# Reading the interface between a nanobody and a PqqD family protein

Target, a PqqD family protein from Neisseriales: MLEINPTKKIQRIDKDVTETEVEGSVVLLHIENGQYYNFNKTGSDLWNGLAQPLSMNELVKLIVDKYSITTDDCQKDILVWLNDAFEHKLIQFVD

Starting binder, a 119-residue nanobody (VHH): EVQLLESGGGLVQPGGSLRLSCAASGRTFELTAMAWFRQAPGKERELVSEIFSSGIINYADSVKGRFTISRDNSKNTLYLQMNSLKPEDTAVYYCNAQSEKVFMIISYWGQGTLVTVSS

Here is the predicted structure of the unmutated complex.
């Protein structure tokens, strides 16, 4: 699992990605590799939150605030989601 | 990343049989489901059959009893045995695979193989 600096800003890689919404959920098509990504409600919230650069801490707070859960309950899952999104070149760090 | 390559399509008479293959390569151990879809000219793509890593199998009503889906995990290959073929089975058949991740599903598609059922 990639070690992520929790205060470093993360941004979408929008350049080769087509986005649509199906029943409130985000669906992405990565044009170059032809892969589809269907986000559930939480994944869609994370992706929509990254319409502007946010850090991991800010993403965790967004989900904690929205769903009234504890930081510990969601931090691990958000880290896994971020690692997958980095691996698939959907997001990148902001310098 | 997973790549899917279909083969086995062709021209066959009504009542005939074909066996489609879909070779999967890449990170195939993460796949949670594989499926066959088909798209006839002028129609929307529809599910034909699916097989989950749990072993659960589903068929569309229109093919039940005639088609059999199977997977050879040692070869990372999905099969569709099509028997008692009808003209309405004419379509491009697509292999589909899914990887269920935290908060998202990643979906992979092959390029398709044409099946024509005609006298």
């Amino acid at each position: 699992m990639l070690e992520i600096n929790p205060t470093k800003k993360i941004q979408r890689i929008d350049k080769d990605v087509t986005e649509t919404e199906v029943e409130g959920s985000v669906v992405l098509l990565h044009i170059e590799n032809g892969q589809y990504y269907n986000f559930n409600k939480t994944g869609s919230d994370l992706w929509n939150g990254l319409a502007q650069p946010l850090s991991m801490n800010e993403l965790v707070k967004l989900i904690v605030d929205k769903y009234s859960i504890t930081t510990d309950d969601c931090q691990k899952d958000i880290l896994v989601w971020l690692n997958d999104a980095f691996e698939h070149k959907l997001i990148q760090f902001v310098d | 990343e997973v790549q899917l390559l279909e083969s086995g399509g062709g021209l066959v008479q009504p009542g005939g049989s074909l066996r489609l293959s879909c070779a999967a390569s890449g990170r195939t151990f993460e796949l949670t489901a594989m499926a066959w879809f088909r798209q006839a000219p002028g129609k929307e793509r529809e599910l034909v059959s699916e097989i989950f890593s749990s072993g659960i199998i589903n068929y569309a009503d229109s093919v039940k009893g005639r088609f059999t889906i199977s997977r050879d995990n040692s070869k990372n290959t999905l099969y569709l045995q099509m028997n008692s073929l009808k003209p309405e089975d004419t379509a491009v058949y697509y292999c589909n695979a899914q990887s269920e991740k935290v908060f998202m599903i990643i979906s992979y598609w092959g390029q398709g193989t044409l099946v024509t059922v005609s006298s």

The site on the target joins a strand, Gly34 to Phe39, to a helical surface that includes Thr42, Leu46 and residues from Asp77 to His88. The nanobody's third binding loop, CDR3, runs along that strand: its Phe103, Ile105 and Ser107 form backbone-to-backbone hydrogen bonds with target Asn40, Asn38 and Tyr36, respectively.

All structures and binding effects described here are inferred by computation, not observed in experiments. Numbering is sequential along each chain rather than by an antibody scheme. Each mutant is made from the running best, initially the starting design, and its replacements are carried forward only if it comes out ahead.

## R27N/S107V

R27N/S107V is predicted to destabilize the complex greatly. Binder Arg27, in CDR1, forms a salt bridge with target Glu87 that neutral asparagine cannot keep, while valine adds a branched side chain where the binder pairs with target Tyr36. The mutant has no reliable placement, so either change could be responsible.

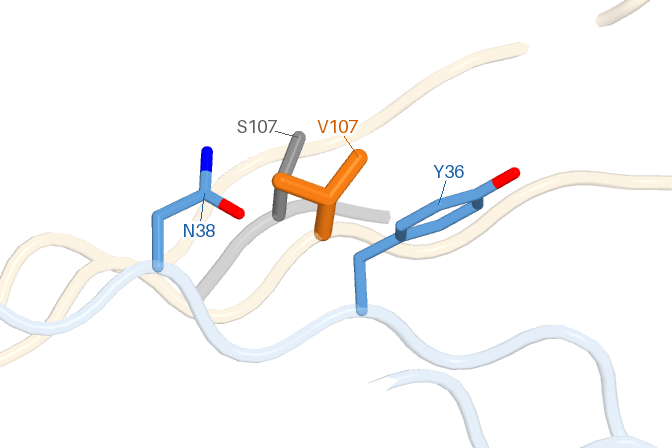
S107V is shown near target Tyr36 and Asn38, with the old side chain in gray, the new one in orange and target residues in blue. The close-ups each come from a single predicted structure, whose polar contacts are dashed; the text follows the consensus of the predictions, so the two can differ.

## V102M/I105H

V102M/I105H is a poorer predicted binder. Binder Val102 rests against target Asp77 and Val80; methionine trades that packing for a backbone hydrogen bond to target Asn40. His105 keeps the backbone pairing with target Asn38.

Elsewhere, binder Phe103 loses touch with target Leu46 and Ile78, and binder Glu30 approaches the like-charged target Glu87. Together these shifts may outweigh a new salt bridge from binder Lys101 to target Asp84.

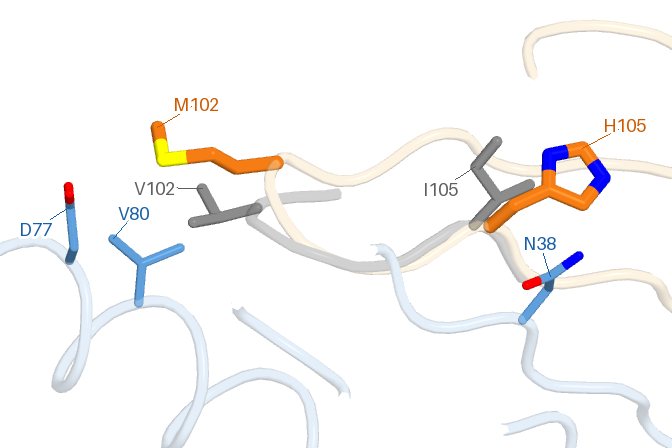
V102M/I105H appears with target Asn38, Asp77 and Val80.

## V102P/I106L

Predicted binding is much weaker with V102P/I106L. Proline constrains the binder's backbone where Val102 meets the target helix, and leucine reshapes the side chain lying against target Tyr37 and His88. Either could spoil the fit, but no dependable structure emerges to show how.

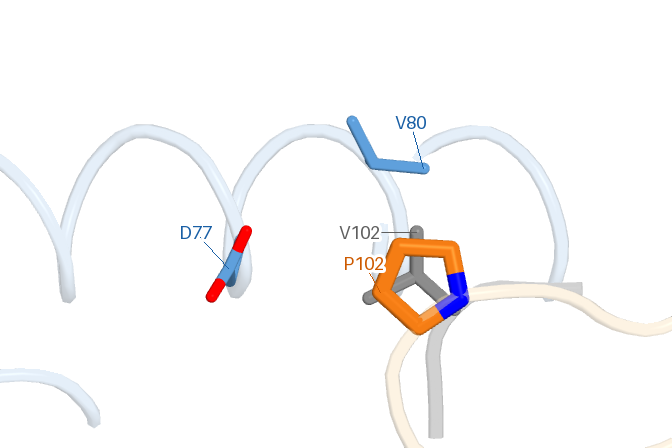
V102P is shown beside target Asp77 and Val80.

## V102D/F103L/M104P/I105P

V102D/F103L/M104P/I105P comes out far behind in the prediction, without a trustworthy bound arrangement. Proline lacks an amide hydrogen, so consecutive prolines probably disrupt pairing with the target strand. Aspartate also brings negative charge toward target Asp77, and leucine removes the binder's ring from beside target Trp81.

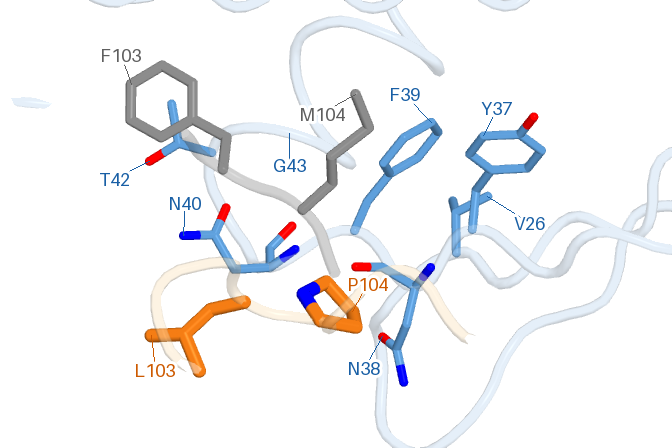
F103L/M104P is laid onto the earlier design's pose, near target Tyr37, Asn38, Phe39 and Asn40.

## M104W/S107Y

M104W/S107Y is predicted to be harmful. Binder Met104 contacts target Phe39 and Asp84, and tryptophan extends that reach to Tyr37, Trp81, Ala85 and Leu90. Tyr107 keeps the backbone bond to target Tyr36 and also leans on that residue.

However, binder Trp109 loses target Tyr36, and binder Val102 loses target Val80 while gaining a backbone bond to Asn40. The larger rings may win their contacts by displacing useful neighbours.

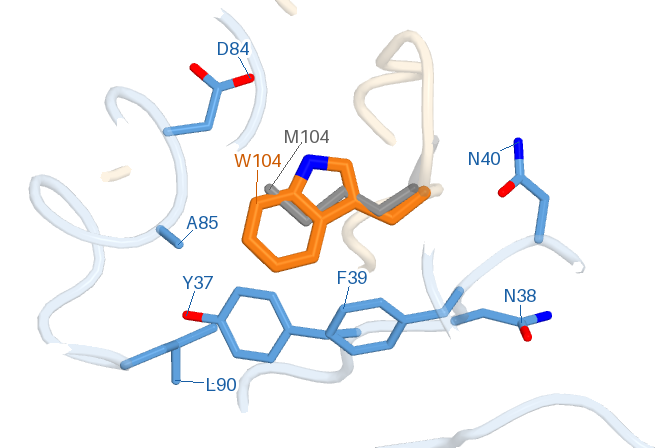
M104W is shown among target residues including Tyr37, Phe39, Asp84, Ala85 and Leu90.

## I106F/Y108T

I106F/Y108T is a much poorer predicted binder. Phenylalanine demands more room against target Tyr37 and His88, while threonine removes the binder's ring that covers target Gln35. Crowding and lost packing are both plausible, though the mutant's position is too uncertain to tell.

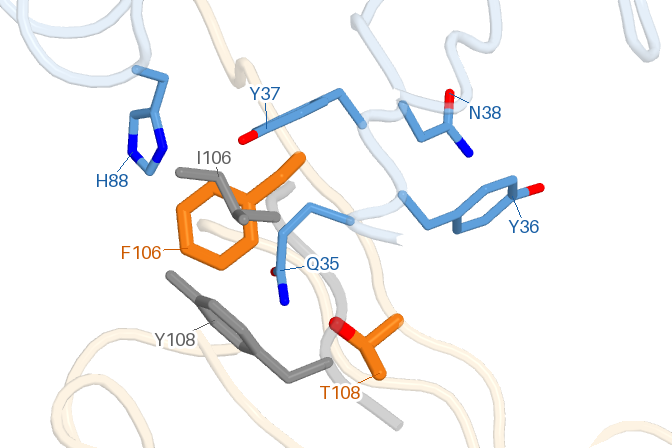
I106F/Y108T appears with target Gln35 through Asn38 and His88.

## K101Y/F103Y/M104K/I105Y

With K101Y/F103Y/M104K/I105Y, predicted binding is far weaker, and no convincing complex forms. Binder Lys101 only grazes target Asp84, but Phe103 and Met104 occupy a partly hydrophobic surface. Burying a hydroxyl or a charge there may cost more in lost hydration than it returns.

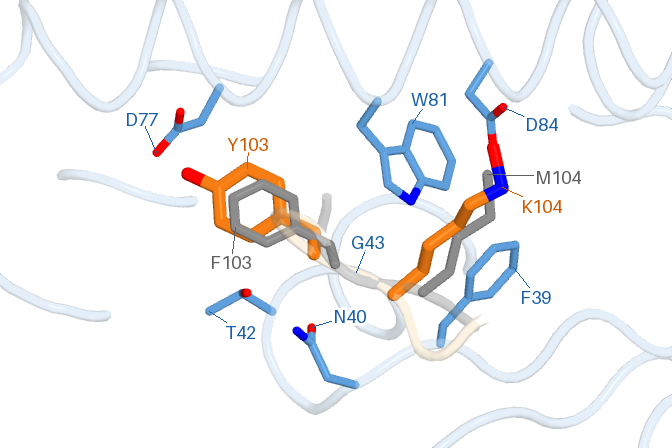
F103Y/M104K is shown with target residues including Phe39, Asn40, Trp81 and Asp84.

## V102N/M104K

V102N/M104K is predicted to destabilize the complex severely. Both replacements put polar groups where the binder had nonpolar packing, near target Val80 and Phe39. Lysine could in principle pair with target Asp84, but there is no credible model of that happening. Losing hydrophobic contact is a reasonable explanation.

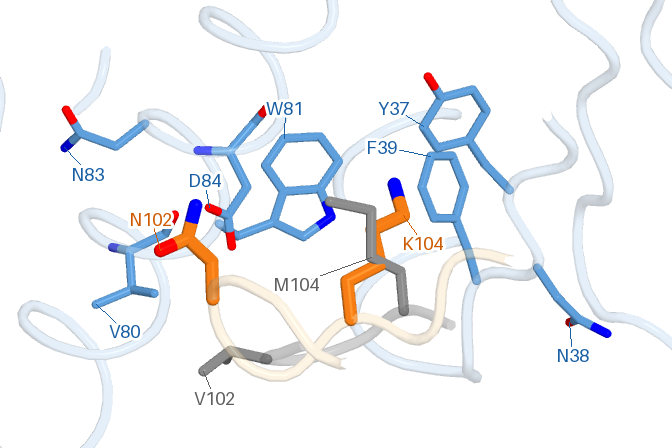
V102N/M104K is superimposed on the earlier design's pose, near target Phe39, Val80, Trp81 and Asp84.

## K101Q/V102W/F103V/Y108Q

The prediction puts K101Q/V102W/F103V/Y108Q far behind and leaves its contacts unresolved. Binder Phe103 nestles among target Asn40, Thr42, Gly43, Leu46, Asp77, Ile78 and Trp81. Valine is probably too short to fill that pocket, although the accompanying replacements could also contribute.

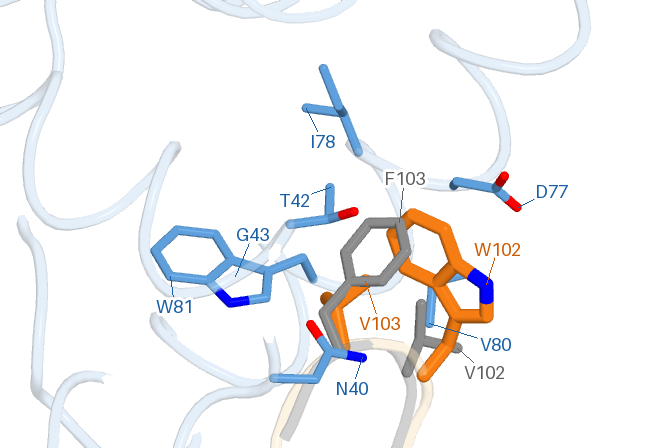
V102W/F103V is shown near target Asn40, Thr42, Asp77, Val80 and Trp81.

## R27S/F103I

R27S/F103I is predicted to be very harmful. Serine gives up the salt bridge to target Glu87, and isoleucine puts a branched chain where the binder had a flat ring. The pocket may need shape as well as hydrophobicity, but the mutant cannot be placed reliably and the effects are inseparable.

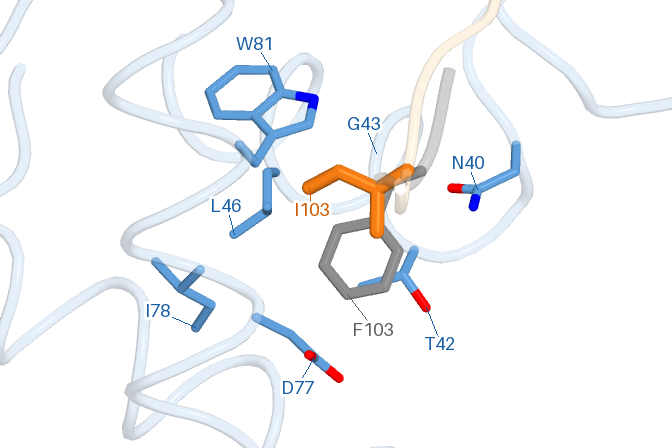
F103I appears among target residues including Thr42, Leu46, Ile78 and Trp81.

## R27L/Y108R

R27L/Y108R makes a far poorer predicted binder, with no clear binding geometry. Leucine cannot form a salt bridge with target Glu87, and flexible, charged arginine replaces the binder's ring against target Gln35. The mutant keeps its net charge, yet the local pairings change.

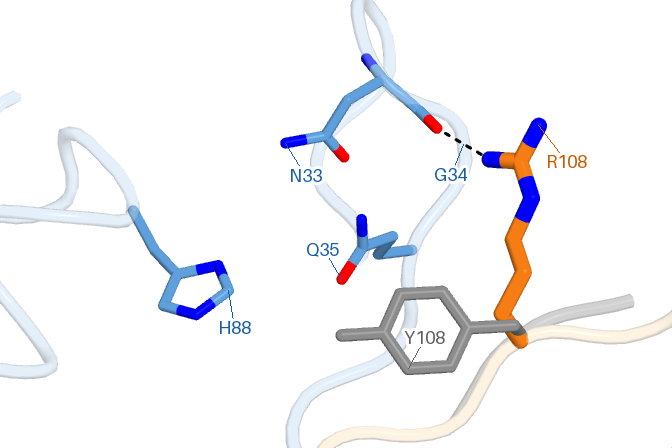
Y108R is shown with target Asn33, Gly34, Gln35 and His88.

## V102F/I105Q/I106L/Y108R

Predicted binding is much weaker for V102F/I105Q/I106L/Y108R. These replacements alter the binder all along CDR3, from its contact with target Val80 to that with Gln35. I106L and Y108R have each appeared in a losing mutant, but never alone, and the uncertain structure identifies no culprit.

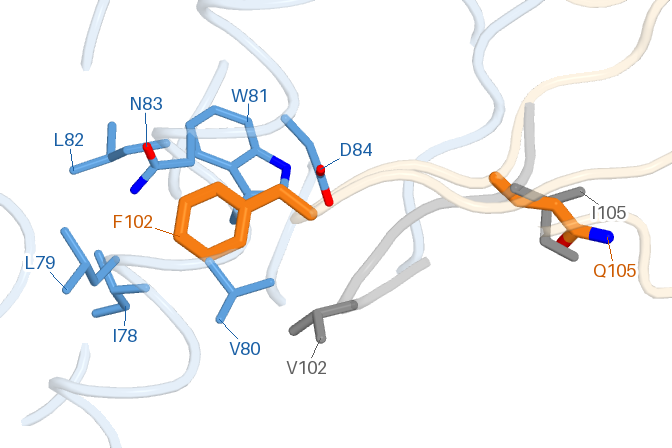
V102F/I105Q is overlaid on the earlier design's pose, beside target Ile78 through Asp84.

## F103Y/I106V

F103Y/I106V is predicted to destabilize the complex greatly. Both changes look conservative: the binder gains a hydroxyl at the pocket beside target Trp81 and loses a carbon near Tyr37 and His88. That no dependable complex remains suggests a close fit at one or both places.

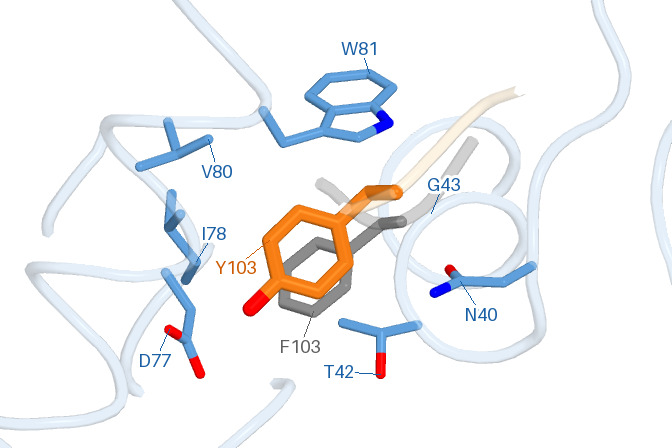
F103Y is shown near target Thr42, Gly43, Asp77, Ile78 and Trp81.

## M104L/Y108E

M104L/Y108E falls far behind in the prediction, its placement unresolved. Branched leucine may fit less readily than flexible methionine against target Phe39 and Asp84. Glutamate removes the ring on target Gln35 and adds negative charge toward an already acidic site.

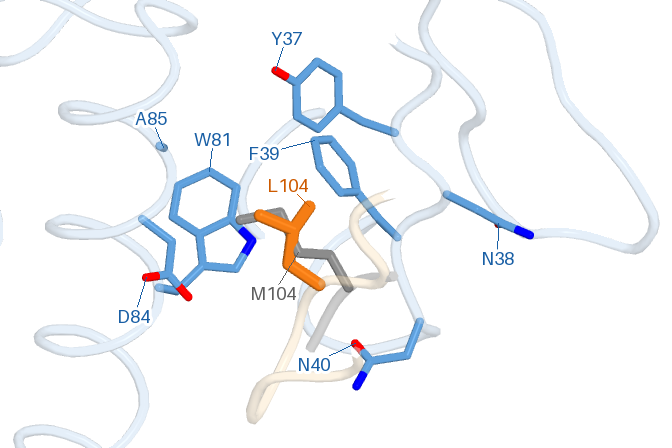
M104L appears with target residues including Tyr37, Phe39, Trp81 and Asp84.

## I56T/Q98L/I105V/S107G

I56T/Q98L/I105V/S107G is predicted to stabilize the complex and becomes the running best. Binder Val105 and Gly107 preserve the backbone bonds to target Asn38 and Tyr36. Leu98 now brushes target Tyr36, and binder Asn96 gains a hydrogen bond to it; perhaps glycine makes room around that ring. Binder position 56, in CDR2, has no steady contact before or after.

Binder Lys101 also settles against target Asp84. Meanwhile, binder Val102 loses target Asp77, Phe103 loses target Leu46 and Ile78, and binder Glu30 nears target Glu87, so these shifts can be tolerated. No single replacement can claim the gain.

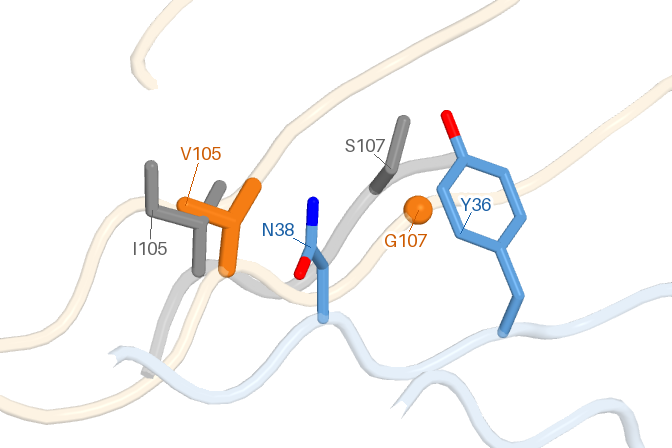
I105V/S107G is shown beside target Tyr36 and Asn38.

## S54D/S99V

S54D/S99V is a better predicted binder and is carried forward. Neither position, in CDR2 and CDR3 respectively, steadily touches the target before or after, so the benefit is probably indirect.

Binder Lys101 gains a salt bridge to target Asp84, Val102 regains target Asp77, and Phe103 regains target Leu46 while leaving Val80. Binder Glu30 moves away from target Glu87, and a backbone bond from Val102 to target Asn40 disappears. The loop may be seated more favorably.

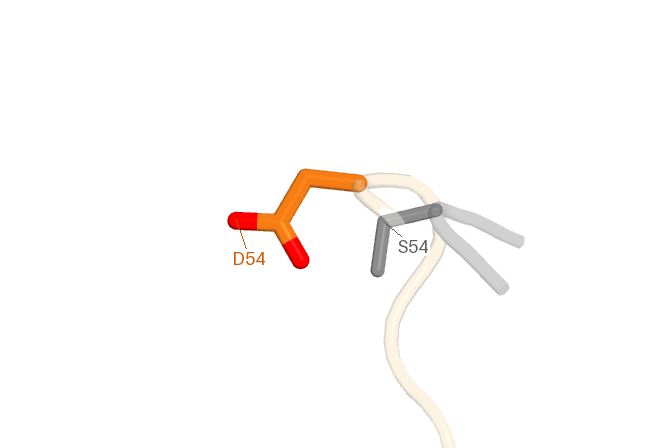
S54D is shown with no target residue close enough to draw.

## N96G/K101S/F103L/V105I

N96G/K101S/F103L/V105I is predicted to be very harmful. Gly96 loses the hydrogen bond to target Tyr36, and Ser101 makes only a hydrogen bond to target Asp84 in place of a salt bridge. Leu103 stays in the pocket but no longer reaches target Leu46 or Ile78.

Backbone pairing survives at binder positions 103 and 105, while Met104 gains target Trp81 and Trp109 gains target Gly34. Apparently these cannot offset the combined side-chain losses.

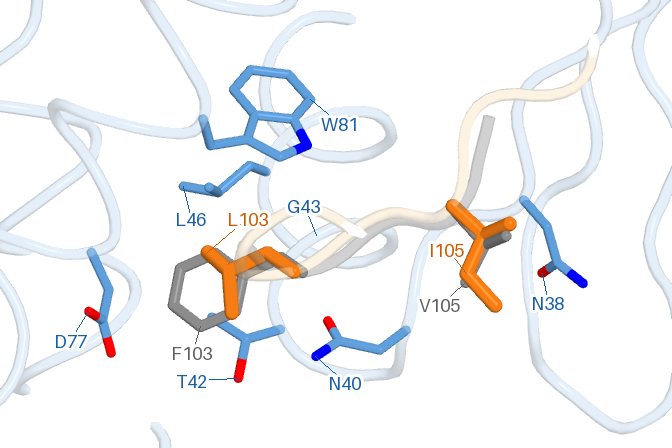
F103L/V105I appears near target Asn38, Asn40, Leu46, Asp77 and Trp81.

## F103V/I106V

Predicted binding is far weaker with F103V/I106V. Both binder side chains shrink, one in the pocket by target Trp81 and the other against Tyr37 and His88. Underfilled packing is a likely cause, though no reliable structure is available to check it.

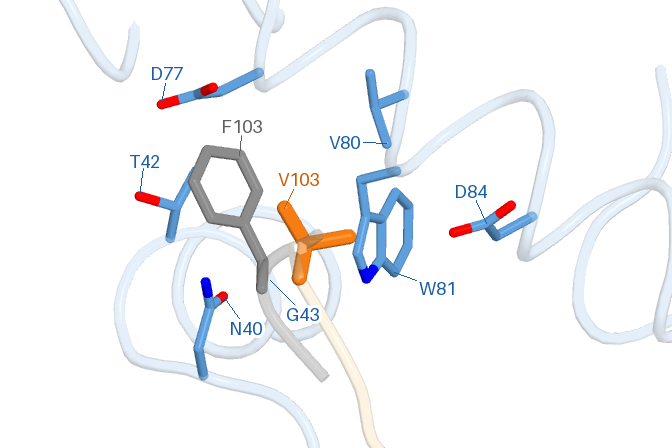
F103V is shown with target residues including Asn40, Thr42, Asp77 and Trp81.

## T32S/E100P

T32S/E100P comes out ahead in the prediction and becomes the running best. Neither binder position, in CDR1 and CDR3 respectively, makes steady target contact in either form. Binder Met104 gains packing against target Tyr37, while Lys101 loses its salt bridge to target Asp84.

These contacts do not clearly explain the gain. Proline might stiffen the loop, or removing glutamate might ease repulsion from the acidic site, but T32S could also contribute.

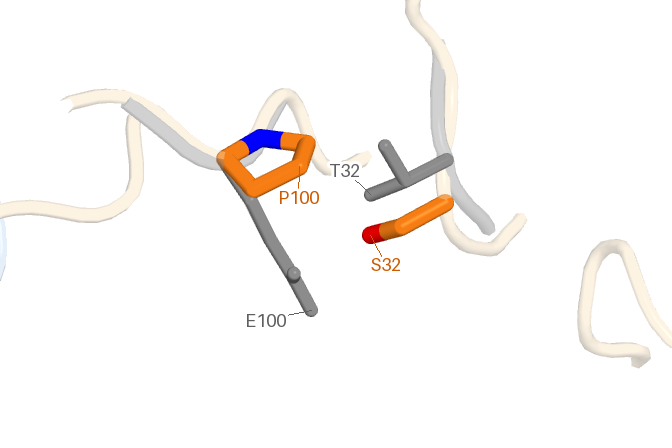
T32S/E100P is shown with no target residue near enough to include.

## The overall best design

Final sequence: EVQLLESGGGLVQPGGSLRLSCAASGRTFELSAMAWFRQAPGKERELVSEIFSDGTINYADSVKGRFTISRDNSKNTLYLQMNSLKPEDTAVYYCNALVPKVFMVIGYWGQGTLVTVSS

This design carries T32S/S54D/I56T/Q98L/S99V/E100P/I105V/S107G. It is a far better predicted binder than the start, and its interface is modelled with confidence.

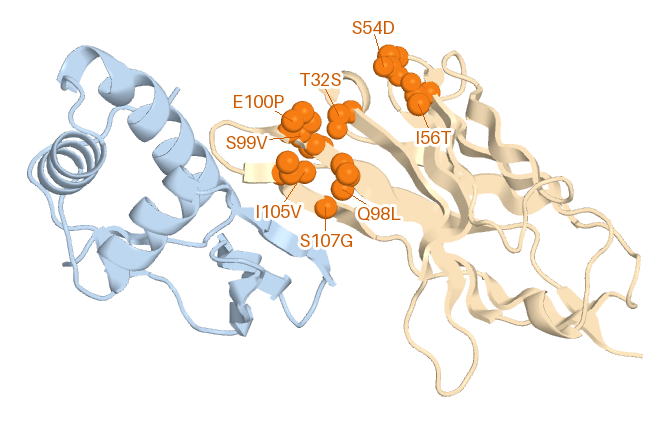
The whole final complex shows the target in pale blue and the binder in pale orange, with side chains that differ from the start as orange spheres.

## What this target wants from a binder

The predictions favor a CDR3 whose backbone at positions 103, 105 and 107 pairs with target Asn40, Asn38 and Tyr36. The best design uses compact valine and glycine at the latter two, with binder Asn96 and Trp109 also engaging target Tyr36.

For packing, they favor keeping binder Phe103 in the pocket by target Leu46, Ile78 and Trp81, small hydrophobic Val102 against target Asp77 and Val80, and flexible Met104 against target Tyr37, Phe39 and Asp84. Branched Ile106 suits target Tyr37 and His88, and aromatic Tyr108 covers target Gln35. Every mutant altering any of these binder residues falls behind, although none changes one alone.

Particular salt bridges seem less essential: the final interface has neither binder Arg27's with target Glu87 nor binder Lys101's with target Asp84, and it tolerates binder Glu1 near target Glu87.

The predictions argue against prolines within binder positions 102 to 105, and against new charges or altered bulk at the packing positions. They favor preserving that core while adjusting the residues around it, including those that make no steady contact with the target.